Antibody side chains at the surface of a helix-turn-helix protein

A tyrosine projects from a helix of the target toward the antibody's third heavy-chain loop, offering both an aromatic face and a hydroxyl group. It belongs to a helix-turn-helix domain-containing protein from Bacillales, in a site that also holds several lysines and arginines. The binder is an antibody Fv of 226 residues.

Target sequence: MTVEVATNELEDIITKAVQKAIQAAHHEFIDSGWLSLKEGAKYAGVSYNTLMKYRTLGLQVCEIDGVKRISRKEIDRFFQEHSF

Starting Fv: VH: QVQLVQSGAEVKKPGASVKVSCKASGYTFTEFDMHWVRQAPGQGLEWMGYIFPINGNTKYNEKFRGKATMTSDTSASTAYMELSSLRSDDTAVYYCARDSDSDDSFGYWGQGTTVTVSS VL: DIVMTQSPSTLSASVGDRVTITCKASQDVDDDLAWYQQKPGKAPKLLISDATTLQSGVPSRFSGSGSGTEFTLTISSLQPDDFATYFCQQYYFAATTFGQGTKLEIK

Structure prediction before any mutation:
Amino acid sequence: MTVEVATNELEDIITKAVQKAIQAAHHEFIDSGWLSLKEGAKYAGVSYNTLMKYRTLGLQVCEIDGVKRISRKEIDRFFQEHSF
Amino acid sequence: QVQLVQSGAEVKKPGASVKVSCKASGYTFTEFDMHWVRQAPGQGLEWMGYIFPINGNTKYNEKFRGKATMTSDTSASTAYMELSSLRSDDTAVYYCARDSDSDDSFGYWGQGTTVTVSS
Amino acid sequence: DIVMTQSPSTLSASVGDRVTITCKASQDVDDDLAWYQQKPGKAPKLLISDATTLQSGVPSRFSGSGSGTEFTLTISSLQPDDFATYFCQQYYFAATTFGQGTKLEIK
């Protein structure tokens, strides 16, 4: 295997690995998206009223650019914390 | 049945303060934000802010920051809105309102409290 | 702040007429829009939420449509009880805002 051929194969392997990493990071960023309170209730499998009740139990809602949001990660954390 | 019952009409002089109450029943008071809405005579509706009773957190419309103070008493299931340094243009009907069961629209309203500021 | 502009400001109509009131938002508010009816001396009454969802106890002659920046309230056949002032409200942003109102008067 010549140095020139090994270099081309290595470049192809690195390019594919970088593309996979970029795609995985993009998916993780999208999947950790911030939901409206209505979308959050649907994600959690509960009514809007029940989601609002969860705020009294420590579920955290934030305001981003004047819009109330809740992350999927926060919902998952809340359910894990109240699991037995 | 969700009910919001507000305190009675007030007549005040300029420079005084007034505290309007909103007593809630028919739901768990601490589970929902309580909003305040102003309606000046012959005018539209103007959102003033809200309080979340469990922790006392508030958000104000910037127009009313420093003019309005929102508080609550969870043991009495009652929200309060105090207006300070009253002026004649504070004359209005003031409503409390709660979020609807399924979204952030205002499904439940108090009957309104008329505050009149006159010299 | 998000400006909600209603048109017309005043509307004269007769019992049995079909009327349409328009609400325009200065920014996209998705479907987070409500319509209220208010009669003199009374608190506003929620008619429609999420642009199209008719509230319990509200007559089916009321309907809502639209999304984004343009919304419409329609009353298909006016009844005497429908003469009132109507307000739209956006609640996409936590700093919620109302339109200036549309007064529906008997002709």

Nothing here is measured; all structures and effects on binding are computed predictions. Residues are numbered sequentially along each chain, without an antibody numbering scheme. Binder residues carry the prefix VH or VL, and all others belong to the target. Each variant is compared with the baseline, the best design up to that point.

In the starting model, VH D33 forms salt bridges with R55 and K68, while VL D31, VL D32 and VL D50 pair with K38. The projecting tyrosine, Y48, makes a hydrogen bond with VH D104. CDR-L3 lies along G66 to R69, with a backbone hydrogen bond between VL A94 and G66.

The VH S102Y variant is predicted to bind the target less tightly than the baseline. The serine, in CDR-H3, only grazes K38 and Y48, and with tyrosine there the antibody has no reliable placement on the target. A residue that makes little contact may still sit where there is no room for a ring.

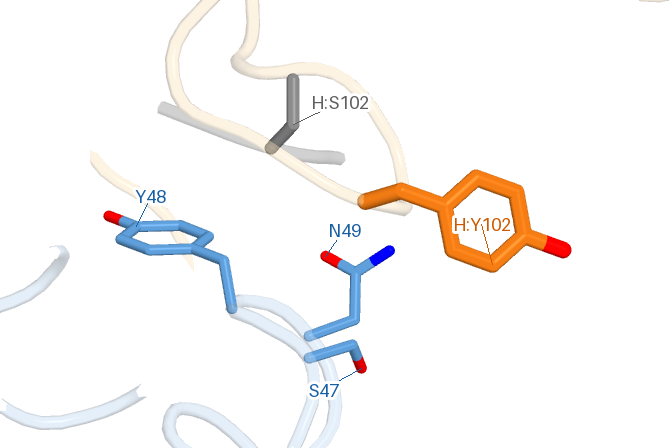
VH S102Y near S47, Y48 and N49, with the old side chain in gray, the new one in orange and target residues in blue. Only one of the repeated predictions is pictured each time, with dashes for its possible hydrogen bonds; the description keeps to bonds found in a majority of the models.

Binding is evaluated for VH D103K, and the prediction is that it suffers. This CDR-H3 aspartate also lies at the fringe of K38 and Y48, and the lysine leaves the arrangement of the complex uncertain. A long, positive side chain beside K38 could bring both repulsion and crowding.

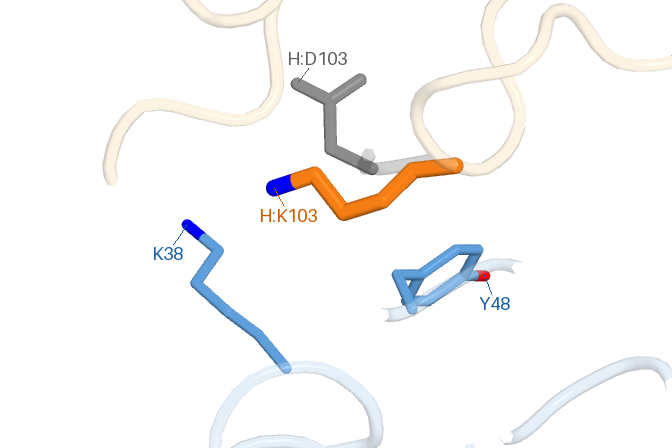
VH D103K beside target K38 and Y48.

Against the target, VL D32S is expected to perform worse than the baseline. The CDR-L1 aspartate forms a salt bridge with K38, which a neutral serine cannot do, and no dependable pose emerges. The other nearby aspartates apparently do not make up for it.

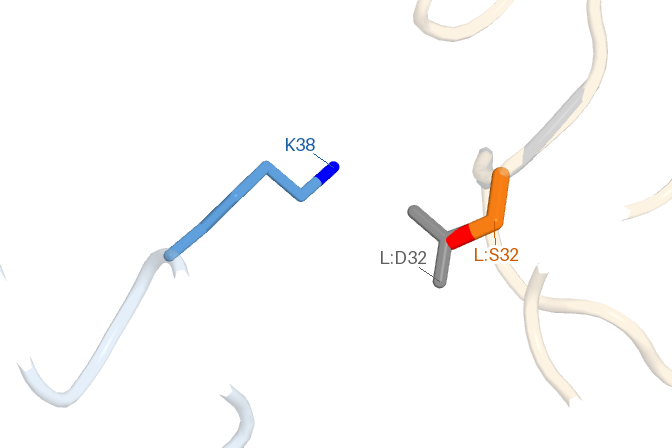
VL D32S with target K38, the variant laid onto the earlier design's pose.

If VH F52L is introduced, the predicted result is impaired binding. The CDR-H2 phenylalanine rests against R55, whereas the leucine variant cannot be placed with confidence. Leucine is still hydrophobic, so the missing feature is probably the flat aromatic face, a good partner for arginine.

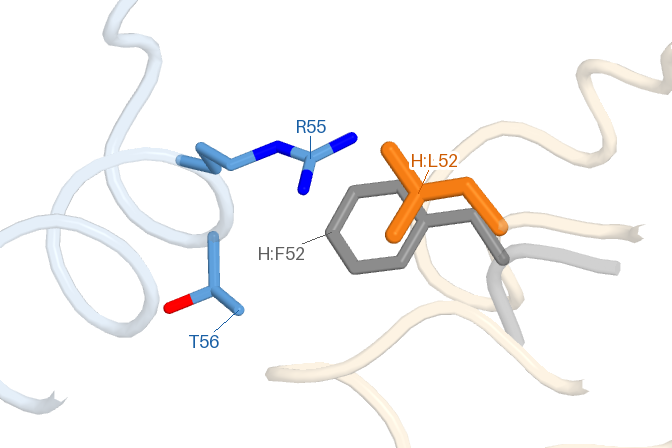
VH F52L beside target R55 and T56.

The computed consequence of VH D103N is essentially preserved binding. Where aspartate brushes K38 and Y48, asparagine settles against K38. The two side chains have nearly the same shape, which suggests that the negative charge is dispensable here. With no clear gain, the baseline keeps its aspartate.

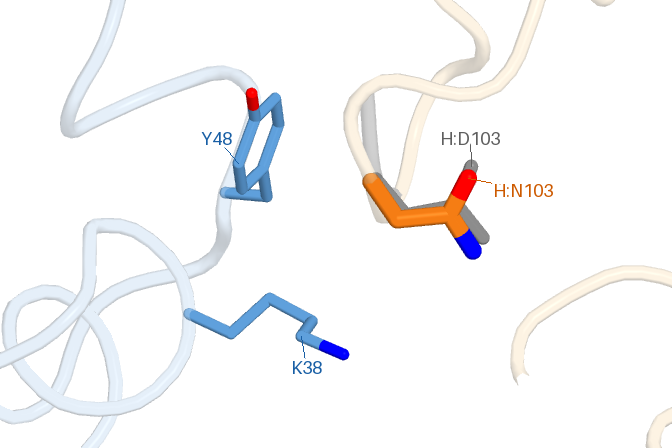
VH D103N beside target K38 and Y48.

The VH D99S variant is expected to bind about as well as the baseline. At this CDR-H3 position, both side chains make only marginal contact with Y48. Elsewhere, VH E31 gains a backbone hydrogen bond to R55, VH I54 meets T56, and VH D101 gains a hydrogen bond to N49. Extra contacts in a model need not mean a better design, and the substitution is not kept.

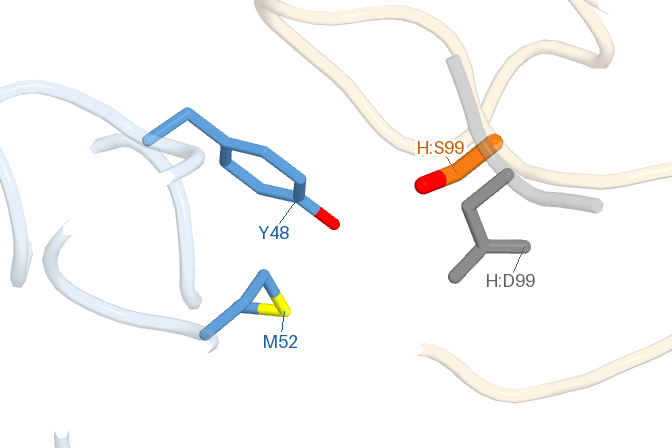
VH D99S near target Y48 and M52.

When VL Y92E is evaluated, it hurts predicted binding. The CDR-L3 tyrosine leans on V67 and forms a hydrogen bond with R69; with glutamate, the pose is unresolved. An acid might seem a natural partner for R69, but it probably cannot replace the ring's nonpolar contact with V67.

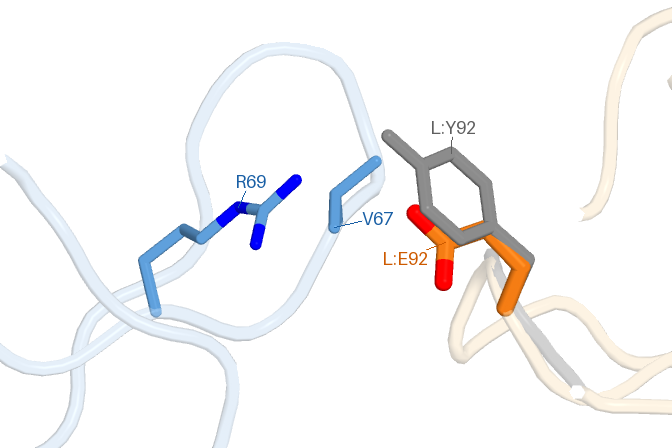
VL Y92E with target V67 and R69, the variant laid onto the earlier design's pose.

The VH K59H variant performs worse than the baseline in the prediction. The CDR-H2 lysine lies against E63, on a target strand, and forms a salt bridge with it. The histidine variant yields no trustworthy complex. Being shorter and mostly uncharged at neutral pH, histidine is unlikely to sustain that pairing.

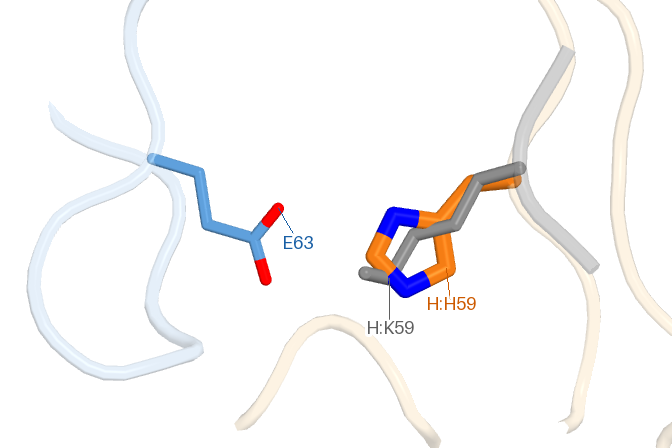
VH K59H beside target E63.

With VH S102L in place, binding is predicted to be impaired. Serine's light contact with K38 and Y48 again gives way to an uncertain pose. Since an aliphatic side chain fares poorly as well as an aromatic one, bulk is a plausible common cause.

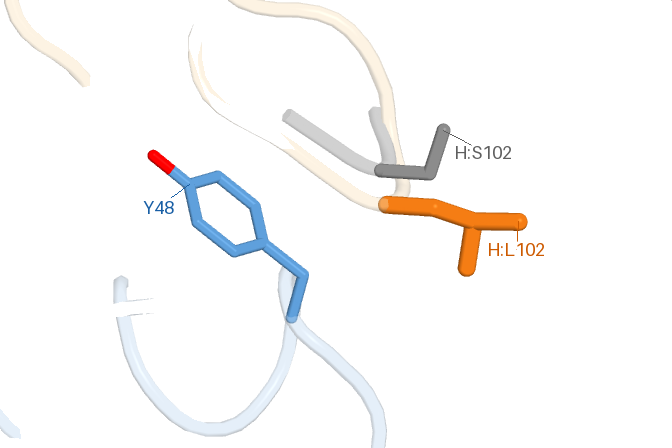
VH S102L near target Y48.

The predicted consequence of VH E31Y is greatly strengthened binding. The CDR-H1 glutamate sits against K53 and T56, without a salt bridge to the lysine. Tyrosine keeps both contacts and adds a backbone hydrogen bond to R55. Elsewhere, hydrogen bonds appear from VH Y50 to K68 and from VH D99 to Y48, and VH I54 comes against T56.

A broad ring may cover the threonine and the lysine's hydrocarbon stem better than glutamate can. The R55 bond alone is an unlikely explanation, because it also appears with VH D99S, to no benefit. VH E31Y becomes part of the baseline.

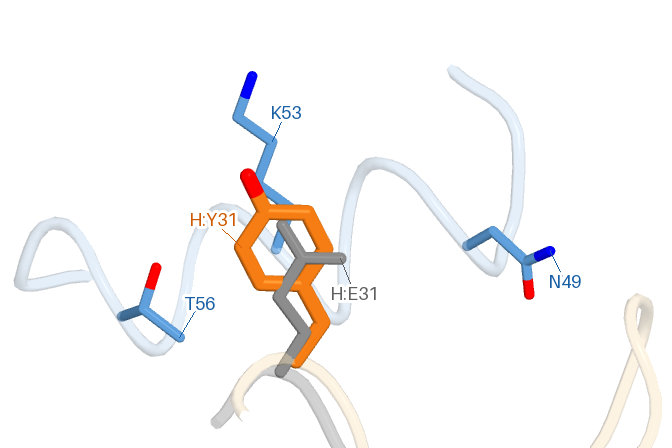
VH E31Y among target N49, K53 and T56.

The VH D103I variant is predicted to bind far less tightly than this new baseline. The aspartate now only skims Y48, yet isoleucine leaves the antibody without a well-defined position. Given that asparagine is tolerated, the likely trouble is the branched, nonpolar side chain more than the lost charge.

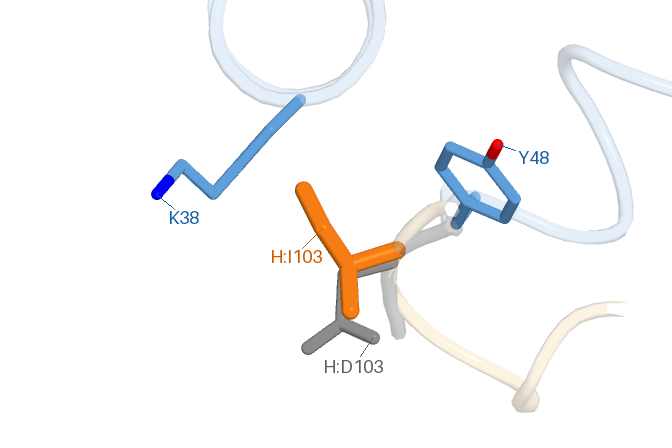
VH D103I beside target K38 and Y48.

Binding is modelled for VH S102E, which hurts it severely. Serine's glancing contacts with K38 and Y48 are replaced by no reliable arrangement, although glutamate could in principle pair with the lysine. Aromatic, aliphatic and acidic replacements all lose, so this position seems to need a small residue, whether for clearance or for the shape of the loop.

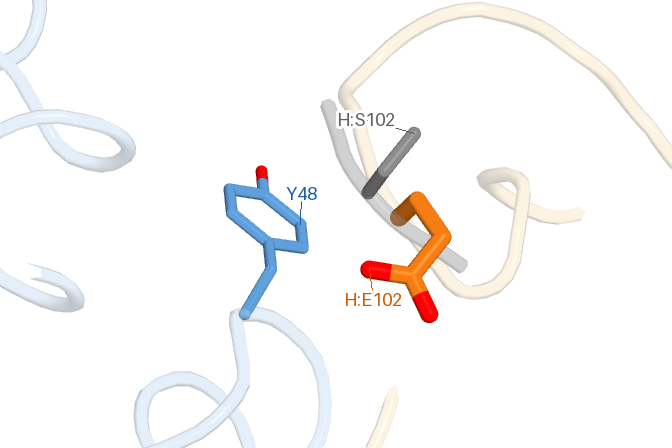
VH S102E near target Y48.

Against the target, VH D99T is predicted to perform far worse than the baseline. The aspartate now forms a hydrogen bond with Y48, while threonine makes no consistent contact with the target. Serine is tolerated in the starting design, where that bond is absent. The difference could reflect the bond's value in the new baseline or a poor fit of threonine's branched side chain; these variants do not separate the two.

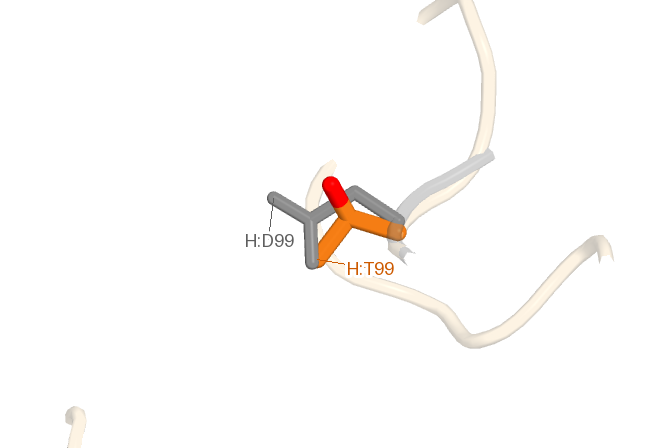
VH D99T, the old binder laid onto the new pose, with no target residue close enough to be drawn.

If VH I54H is introduced, the predicted result is improved binding. Both residues rest against T56 from CDR-H2, so the contacts do not explain the gain. A flat, polar ring may simply suit the partly polar threonine better. The substitution is carried forward alongside VH E31Y.

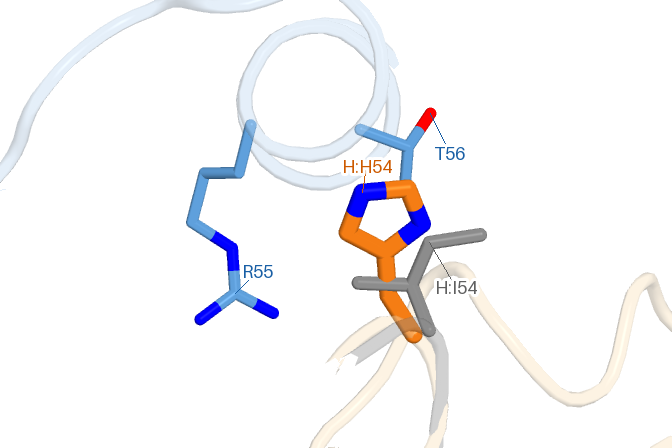
VH I54H beside target R55 and T56.

The computed consequence of VH D104E is stronger binding. The CDR-H3 aspartate's hydrogen bond to Y48 is exchanged for close contact of the glutamate with both L37 and Y48, and VH D99 also settles against Y48. The charge is unchanged, so the benefit plausibly comes from the reach and surface of one extra methylene group. This substitution joins the baseline.

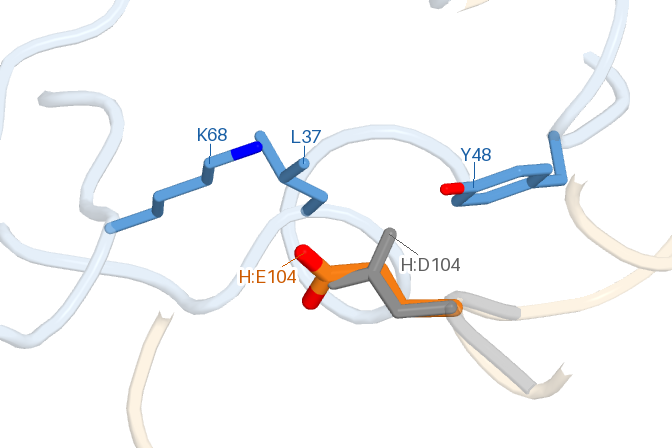
VH D104E among target L37, Y48 and K68.

The VL D30R variant is expected to bind less tightly than the baseline. The CDR-L1 aspartate sits near E39, a like charge, so reversal looks attractive on paper. Arginine, however, makes only faint contact with target I30 and target D31. The salt bridge from VH K59 to E63 disappears, as does the close fit of VH E104 against Y48 and of VL Y92 against V67. VH Y50 gains a hydrogen bond to E63 and VL A94 nestles against G66, but these apparently do not compensate. Removing a local repulsion can disturb distant parts of an interface.

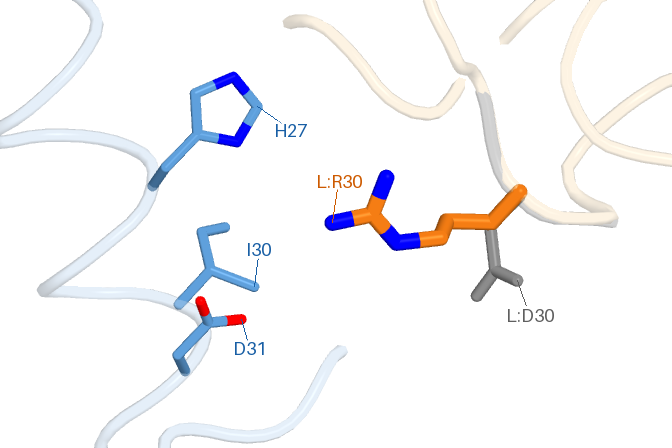
VL D30R near H27, I30 and D31 of the target, the old binder laid onto the new pose.

On evaluation, VH Y31F neither helps nor hurts predicted binding appreciably. Phenylalanine retains the contacts with K53 and T56 and the backbone hydrogen bond to R55. This points to the ring as the useful part of the tyrosine, with little owed to the hydroxyl. The baseline keeps tyrosine.

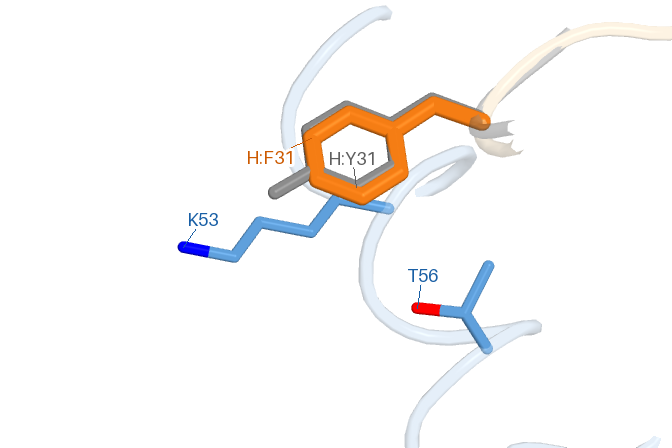
VH Y31F with target K53 and T56, the old binder laid onto the new pose.

Against the target, VH D103S is predicted to perform on par with the baseline. Serine, like aspartate, only brushes Y48, and VH E104 loses its close contact with that tyrosine at no evident cost. Small polar residues thus appear interchangeable at VH position 103, unlike lysine and isoleucine. The substitution is not carried forward.

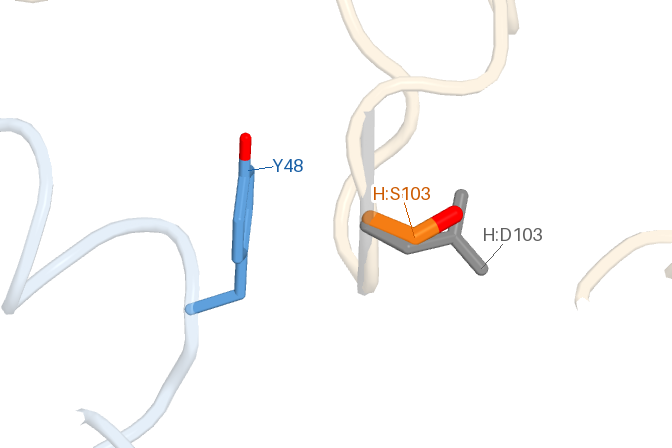
VH D103S near target Y48.

The best design of the series combines VH E31Y, VH I54H and VH D104E. It is predicted to bind far better than the starting Fv, and its interface is modelled with confidence.

Final Fv: VH: QVQLVQSGAEVKKPGASVKVSCKASGYTFTYFDMHWVRQAPGQGLEWMGYIFPHNGNTKYNEKFRGKATMTSDTSASTAYMELSSLRSDDTAVYYCARDSDSDESFGYWGQGTTVTVSS VL: DIVMTQSPSTLSASVGDRVTITCKASQDVDDDLAWYQQKPGKAPKLLISDATTLQSGVPSRFSGSGSGTEFTLTISSLQPDDFATYFCQQYYFAATTFGQGTKLEIK

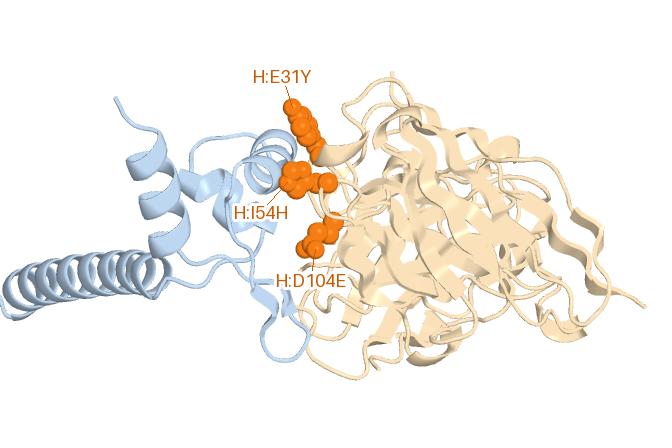
The whole final complex, with the target in pale blue, the binder in pale orange and the side chains that differ from the start as orange spheres.

For this target, the predictions favor rings against the helical stretch from K53 to T56: tyrosine or phenylalanine at VH 31, phenylalanine at VH 52 and histidine at VH 54. The ring at VH 31 gives the largest gain. Around Y48 and L37, they favor aspartate at VH 99 and the longer glutamate at VH 104. VL 92 is best left as tyrosine, which serves both V67 and R69.

They also favor matched charges, with aspartate at VL 32 facing K38 and lysine at VH 59 facing E63. The salt bridges from VH D33 to R55 and K68 and from VL D50 to K38 persist in the final model, although no variant tests them.

The predictions argue against enlarging the serine at VH 102, placing lysine or isoleucine at VH 103, threonine at VH 99 or arginine at VL 30. At VH 102 and VH 103, where CDR-H3 scarcely meets the target, they favor side chains that stay small and polar.